The binder studied here covers a largely greasy helical face of its target, a maleylpyruvate isomerase family mycothiol-dependent enzyme from an Actinomycetes bacterium. It is a nanobody, with residues numbered sequentially rather than by an antibody scheme.

Target sequence: MPKLSDSEIWTLTARERTEFADFLALLTPEQWDSDSLCGAWRVRDVVAHCVQSCTDTTGKVLWGIVKAGGRPMVYFERSARKTGDKLSSEQLIASLRSVIDSERVFPQITPAMMLSDVLIHQQDVRRPLGLTRVIPTDRLECALDTEVTNKFVSGDGKHFKGFNLRATDIDWSYGEGPEVTGSAEALLMVIARRKSATRDLSGPGAAALSARLTGSG

Starting nanobody: QVQLVESGGGSVQAGGSLRLSCAASGYTLSSNANGWFRQAPGKEREGVAALIPELGEAYYADSVKGRFTVSLDNAKNTVYLQMNSLKPEDTALYYCAAYRLSLSSSYSLRRFGYWGQGTQVTVSA

The predicted pose of the binder on its target:
Amino acid sequence: MPKLSDSEIWTLTARERTEFADFLALLTPEQWDSDSLCGAWRVRDVVAHCVQSCTDTTGKVLWGIVKAGGRPMVYFERSARKTGDKLSSEQLIASLRSVIDSERVFPQITPAMMLSDVLIHQQDVRRPLGLTRVIPTDRLECALDTEVTNKFVSGDGKHFKGFNLRATDIDWSYGEGPEVTGSAEALLMVIARRKSATRDLSGPGAAALSARLTGSG
Amino acid sequence: QVQLVESGGGSVQAGGSLRLSCAASGYTLSSNANGWFRQAPGKEREGVAALIPELGEAYYADSVKGRFTVSLDNAKNTVYLQMNSLKPEDTALYYCAAYRLSLSSSYSLRRFGYWGQGTQVTVSA
């Protein structure tokens, strides 16, 4: 695939946000309160976080992290849950729709990272609910290319060194070594460190990669 | 590669002043967010001050507002915490940290940026 421009990436991001909002509008109240793949977050909290990623100022986020003792995950967990507790599902959907066209990024965050973030978070909601979708190839490739070398997520590829990651449903691969196969979505979720997605991997490298990522250190 | 080194700690009587320094190498403080933290024995680490040089913004915990000031010297790549009117309650190990911000758990750092080793501040009554 040709490299996407920032403008094209923002167009895909707006589509992803729109589709996420449309999907969320179909959920029952019980599903809104159910757990996501983000262990501390219910569905409503994931949505709150996606909105906050577009609306929170750098100063608010920094100071929040500092008040949490310099623990970013503690801050994000608490901030998302606070908003998730405060707003109704209807208000959360409306908030998400209000940021569909947002191009706001924090320092050191690229448009591709923003696309990847909302794509992964939609899957954090869908996977525990068993509500699958077909993800367009261009979004998957952009997210995979971005995340597999992302310093903040994959250690600039170090976590996957020594494996050949190969998608079975799109033309994408990364690295060298024993082959690890899965759908592009499964590979993306594993790269994003969602441990449960390792169950969807196959190939001669799969057991070793799974062990590396799930706690054998 | 990246190092943050705190200095300027020590013992002082209540009402006194100290200036902590955090010198960075391999990392440009003016292009990133910076924070000061402290941890007293038996307590959780707490944020004391934060600085975002690009925005000209500084933040302070309520317990230190009006007494502590954070600043940056670009030429020395060093952030300072000026601590005035010190109280025994300010006794703690003080750390500086440099942050890379992430918008979501997908991109969240497993650990917060880079941290110094800390410098002890002891305030006697």
């Amino acid at each position: 695939m040709p490299k996407l421009s920032d403008s094209e990436i923002w167009t895909l991001t707006a589509r992803e946000r729109t589709e996420f909002a449309d999907f969320l509008a179909l959920l029952t109240p019980e599903q809104w309160d159910s757990d996501s793949l983000c262990g501390a977050w219910r569905v409503r909290d994931v949505v709150a976080h996606c909105v906050q990623s577009c609306t929170d100022t750098t100063g608010k986020v920094l100071w929040g992290i500092v008040k949490a003792g310099g623990r970013p995950m503690v801050y994000f967990e608490r901030s998302a849950r606070k908003t998730g507790d405060k707003l109704s599902s209807e208000q959360l959907i409306a908030s998400l729709r209000s940021v569909i066209d947002s191009e706001r990024v924090f320092p050191q965050i690229t448009p591709a990272m923003m696309l990847s973030d909302v794509l992964i978070h939609q899957q954090d909601v869908r996977r525990p609910l068993g509500l699958t979708r077909v993800i367009p190839t261009d979004r998957l490739e952009c997210a995979l290319d971005t995340e597999v070398t992302n310093k903040f997520v994959s250690g600039d590829g170090k976590h996957f060194k020594g494996f050949n990651l190969r998608a079975t449903d799109i033309d994408w691969s990364y690295g060298e070594g024993p082959e690890v196969t899965g759908s592009a979505e499964a590979l993306l979720m594993v790269i994003a460190r969602r441990k449960s997605a390792t169950r969807d991997l196959s190939g001669p490298g799969a057991a070793a990669l799974s062990a590396r990522l799930t706690g054998s250190g | 590669q990246v190092q943050l080194v705190e200095s300027g700690g020590g013992s002082v009587q209540a009402g006194g002043s100290l200036r902590l320094s955090c010198a960075a190498s391999g990392y440009t403080l003016s292009s990133n967010a910076n924070g000061w933290f402290r941890q007293a024995p038996g307590k959780e680490r707490e944020g004391v001050a934060a600085l975002i040089p690009e925005l000209g913004e500084a933040y302070y915990a309520d317990s230190v507002k009006g007494r502590f000031t954070v600043s940056l010297d670009n030429a020395k790549n060093t952030v300072y915490l000026q601590m005035n009117s010190l109280k025994p309650e300010d006794t703690a190990l003080y750390y500086c940290a440099a942050y890379r911000l992430s918008l979501s758990s997908s991109y969240s750092l497993r650990r917060f940026g880079y941290w110094g080793q800390g410098t002890q501040v002891t305030v006697s009554a």

Initially, the nanobody's framework and CDR2 loop lie against target Leu62, Trp63 and Val66, while its CDR3 loop reaches target Trp41, Phe106 and Asp117. All structures and binding outcomes here are computed, not measured. Each round edits the parent, the best design so far.

## Round 1

Problem: How do three CDR3 edits fare together: Leu103 to Lys, Ser106 to Gly and Arg111 to Ala?

Solution: Predicted affinity is about unchanged, so the parent stays. The pose shifts, and position 103 trades packing on target Phe106, Ile109 and Met114 for a backbone hydrogen bond to target Lys151. Ala111 finds target Ile65 and Pro72, perhaps compensating.

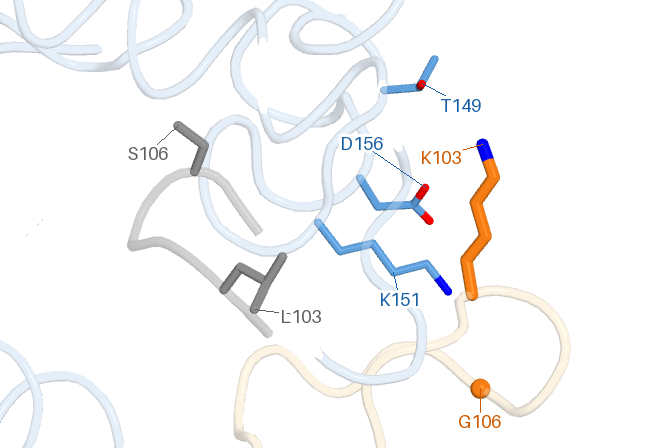
Leu103 to Lys and Ser106 to Gly near target Lys151, with old side chains gray, new ones orange and target residues blue. Here and below, any dashes link polar atoms that lie close in one sampled model; the text goes by what most predictions agree on, which may be fewer bonds.

## Round 2

Problem: What happens when CDR3 loses a side chain through Ser105 to Gly?

Solution: The edit is expected to reduce affinity and is dropped. Serine rests on target Trp41, which glycine only grazes, and binder Leu101 loses target Leu62. Lost packing and a floppier loop may both contribute.

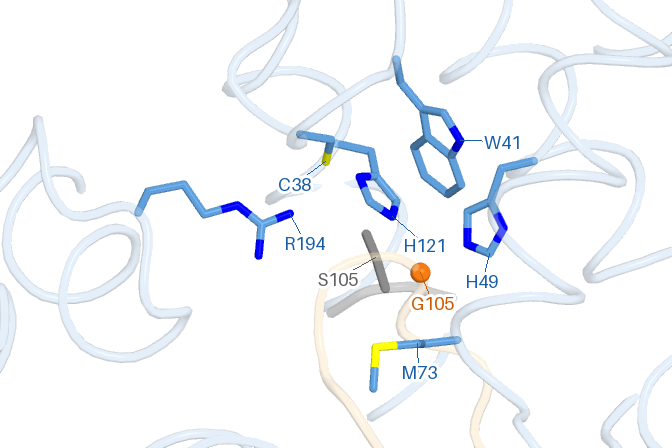
Ser105 to Gly near target Trp41 and His49.

## Round 3

Problem: What follows from Leu101 to Ile, Leu103 to Lys and Arg110 to Leu in CDR3?

Solution: The design scores level with the parent and is not kept. In a shifted pose, position 110 exchanges a like-charge encounter with target Arg193 for packing on target Phe76 and Phe106. Positions 101 and 103 lose their hydrophobic contacts, possibly cancelling that benefit.

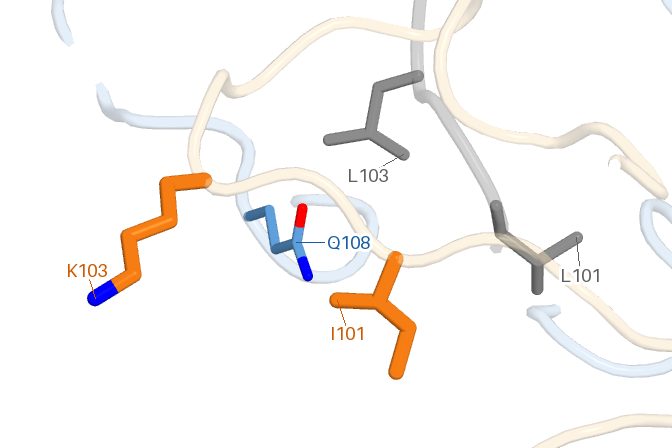
Leu103 to Lys and Leu101 to Ile, with target Gln108.

## Round 4

Problem: Does Leu101 to Ile matter alone?

Solution: It is expected neither to help nor to hurt, and the parent stays. Isoleucine keeps target Leu62 but loses target Thr58, so either greasy shape seems adequate in this pose.

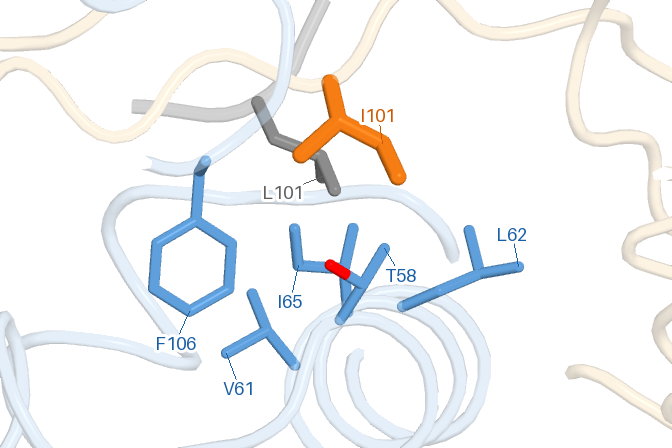
Leu101 to Ile near target Thr58 and Leu62.

## Round 5

Problem: How does Tyr59 to Trp in CDR2 combine with Ser104 to Asp and Leu109 to Ile in CDR3?

Solution: The variant is expected to be a far weaker binder and is discarded. In the parent, Tyr59 lies on target Gly59 and Trp63, and Ser104 hydrogen-bonds to target Asp117. Tryptophan might crowd the helix and aspartate might repel the acid, but no reliable pose emerges to test either idea.

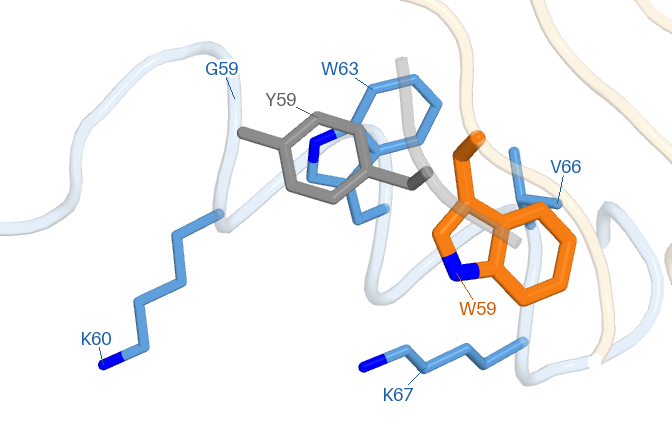
Tyr59 to Trp near target Gly59 and Trp63.

## Round 6

Problem: What does an aromatic ring do in CDR3, with Leu103 to Tyr?

Solution: Predicted affinity holds steady, and the parent remains. Tyrosine keeps target Phe106 and adds target Val61, but gives up leucine's other contacts, including a backbone hydrogen bond to target His49. The exchange appears even.

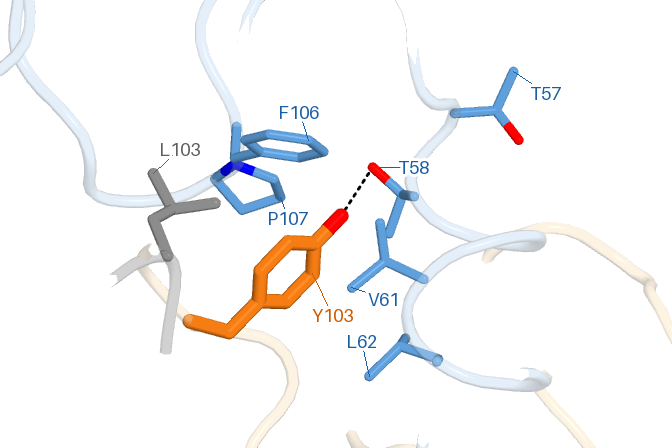
Leu103 to Tyr near target Val61 and Phe106.

## Round 7

Problem: And the same ring without its hydroxyl, Leu103 to Phe?

Solution: This also scores alongside the parent and is set aside. Phenylalanine sits against target Thr58, Val61 and Phe106, much like tyrosine, suggesting the hydroxyl matters little here.

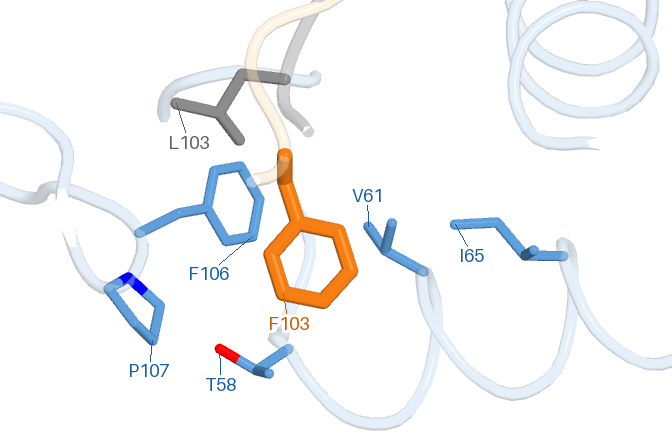
Leu103 to Phe near target Thr58, Val61 and Phe106.

## Round 8

Problem: What comes of Ser102 to Gly, Leu109 to Val and Arg110 to Leu in CDR3?

Solution: Together they are expected to enhance affinity, and this design becomes the parent. The pose shifts, and Leu110 settles on target Phe76 and Phe106 instead of bringing a positive charge near target Arg193. Positions 102 and 109 make only glancing contact. Leucine suits those rings, but it also appeared in round 3 without a gain, so the credit belongs to the combination.

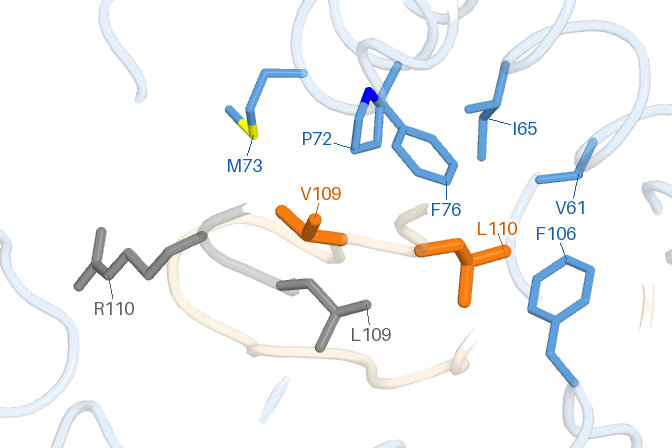
Arg110 to Leu and Leu109 to Val near target Met73, Phe76 and Phe106.

## Round 9

Problem: How does this parent take the CDR3 edits Leu103 to Tyr, Ser106 to Gly and Arg111 to Ser?

Solution: Predicted affinity is higher, and all three carry forward. The edited positions actually lose packing, on target Ile109, Ala192 and Pro72 respectively, while binder Tyr99 gains target Pro107 and Gln108. The loop may settle better overall, though local contacts do not explain the gain.

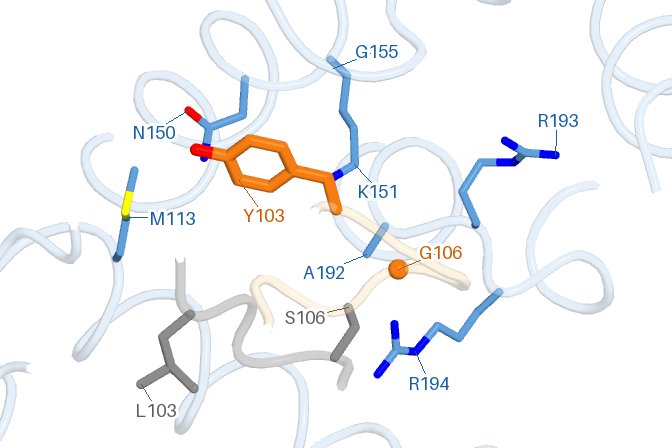
Leu103 to Tyr and Ser106 to Gly near target Lys151 and Ala192.

## Round 10

Problem: What does a larger CDR3 side chain do, with Leu110 to Tyr?

Solution: The edit is expected to hurt, so leucine stays. Tyrosine keeps target Val61 and Phe106 and adds target Phe76 and Ile109, but loses target Leu62. Binder Leu101 also loses its backbone hydrogen bond to target Gln108, suggesting the ring displaces its neighbours.

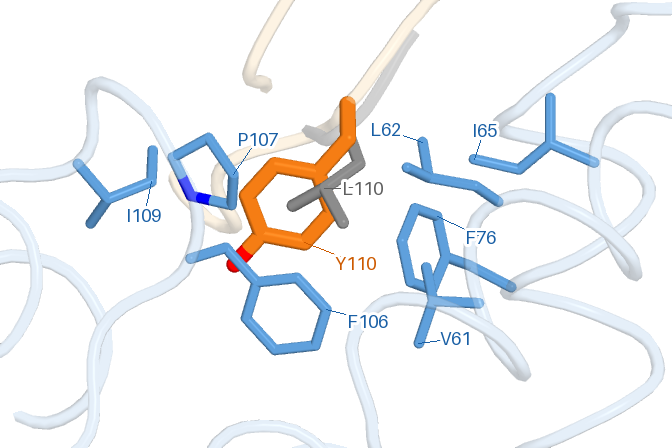
Leu110 to Tyr among target Val61, Leu62, Phe76 and Phe106.

## Round 11

Problem: What does a smaller CDR3 side chain do, with Tyr103 to Thr?

Solution: Predicted affinity is much the same, and tyrosine stays. Tyrosine only brushes target Lys151, Ser154 and Gly155, whereas threonine touches target Phe152 and hydrogen-bonds to its backbone. The position seems tolerant.

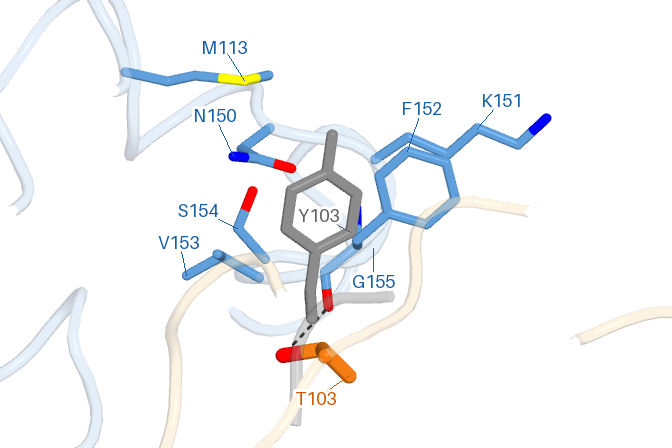
Tyr103 to Thr near target Lys151 and Phe152.

## Round 12

Problem: How does swapping polar for greasy in CDR3, Ser108 to Leu, turn out?

Solution: The result is expected to be a stronger binder and becomes the parent. Serine hardly reaches target Asn150, while leucine lies against target Ile109 and Met113, probably burying hydrophobic surface. Binder Tyr103 also gains packing and a hydrogen bond at target Ala192.

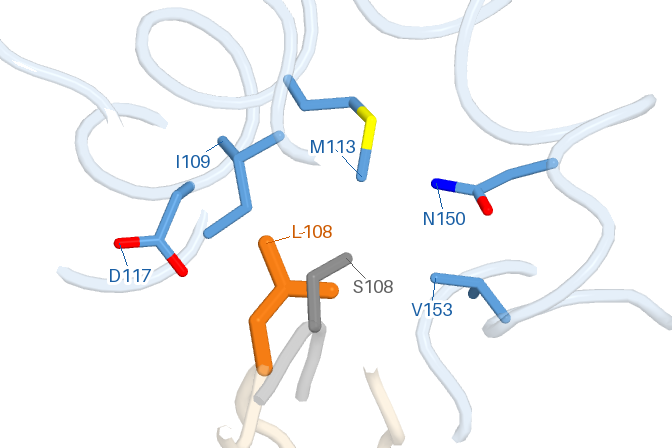
Ser108 to Leu near target Ile109 and Met113.

## Round 13

Problem: What is the effect of Leu101 to Phe, Gly106 to Val and Ser111 to Ile in CDR3?

Solution: The design scores far below the parent and is dropped. Position 101 loses its backbone hydrogen bond to target Gln108, position 106 swaps target Arg194 for target Trp41, His49 and His121, and position 111 loosens from target Pro72. Binder Tyr99 loses target Pro107 and Gln108. The added bulk may rearrange the loop.

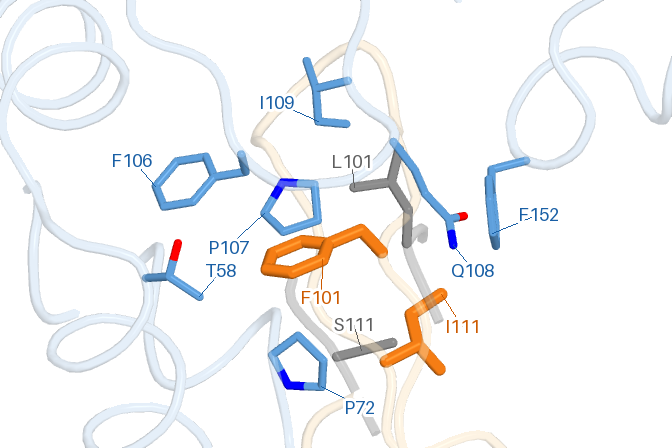
Leu101 to Phe and Ser111 to Ile, with target Pro72, Pro107 and Gln108.

## Round 14

Problem: What about Leu101 to Val, Tyr103 to Phe and Gly106 to Asp in CDR3?

Solution: Predicted affinity is much lower, so the parent stands. The shorter Val101 loses target Phe152 and the hydrogen bond to target Gln108. Phe103 loses tyrosine's hydrogen bonds to target Ala192 and Arg194, although Asp106 retains the backbone bond to the latter. No edit can be blamed alone.

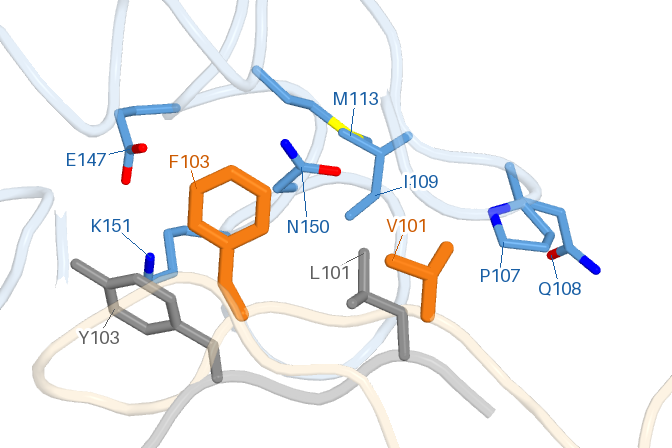
Tyr103 to Phe and Leu101 to Val near target Gln108, Ile109 and Met113.

## Round 15

Problem: How do Tyr99 to Glu, Tyr107 to Leu and Leu108 to His fare in CDR3?

Solution: They are expected to reduce affinity sharply and are not kept. Glu99 largely withdraws from target Leu62, Pro107 and Gln108, and Leu107 loses target His49 and Phe76. His108 gives up target Ile109 but hydrogen-bonds to target Glu147, apparently too little to offset the lost packing.

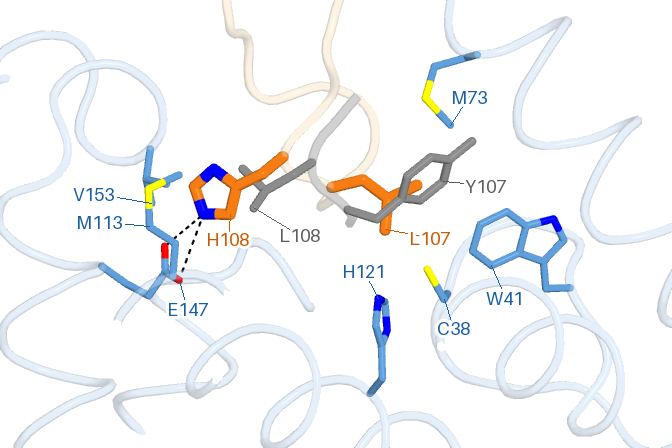
Tyr107 to Leu and Leu108 to His near target Trp41, Met113 and Glu147.

## What this target wants

The best design comes from round 12 and combines the edits of rounds 8, 9 and 12. Its predicted affinity is far higher than the starting design's, with a confidently modelled interface.

Final nanobody: QVQLVESGGGSVQAGGSLRLSCAASGYTLSSNANGWFRQAPGKEREGVAALIPELGEAYYADSVKGRFTVSLDNAKNTVYLQMNSLKPEDTALYYCAAYRLGYSSGYLVLSFGYWGQGTQVTVSA

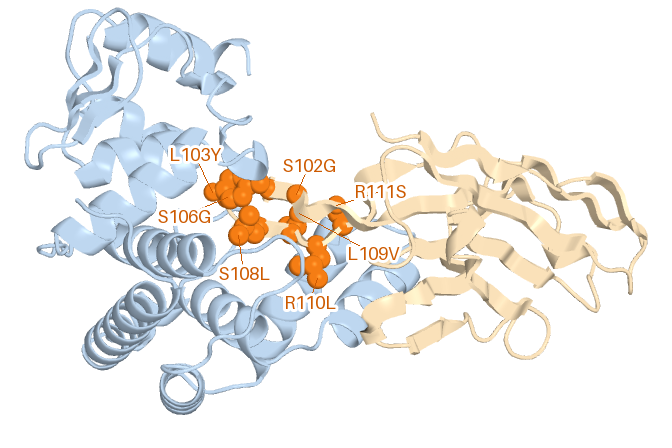
The final complex, with the target pale blue, the binder pale orange and side chains changed from the start as orange spheres.

The predictions favor a hydrophobic CDR3 supported by unedited anchors: binder Phe37 on target Val66, binder Tyr59 on target Trp63, and binder Glu44 salt-bridged to target Arg71. Single edits support leucine over serine at binder position 108, against target Ile109 and Met113, and leucine over tyrosine at 110, among target Val61, Leu62, Phe76 and Phe106.

On weaker evidence from combined edits, they favor keeping binder Tyr99 on target Pro107, Leu101 near target Gln108, Gly106 beside target Arg194 and Tyr107 on target Trp41. Binder position 103 tolerates several side chains, though its tyrosine ultimately makes hydrogen bonds. The changes to avoid are glycine at 105, at least in the starting pose, extra bulk in the fitted loop, and trading broad packing for charged or polar side chains.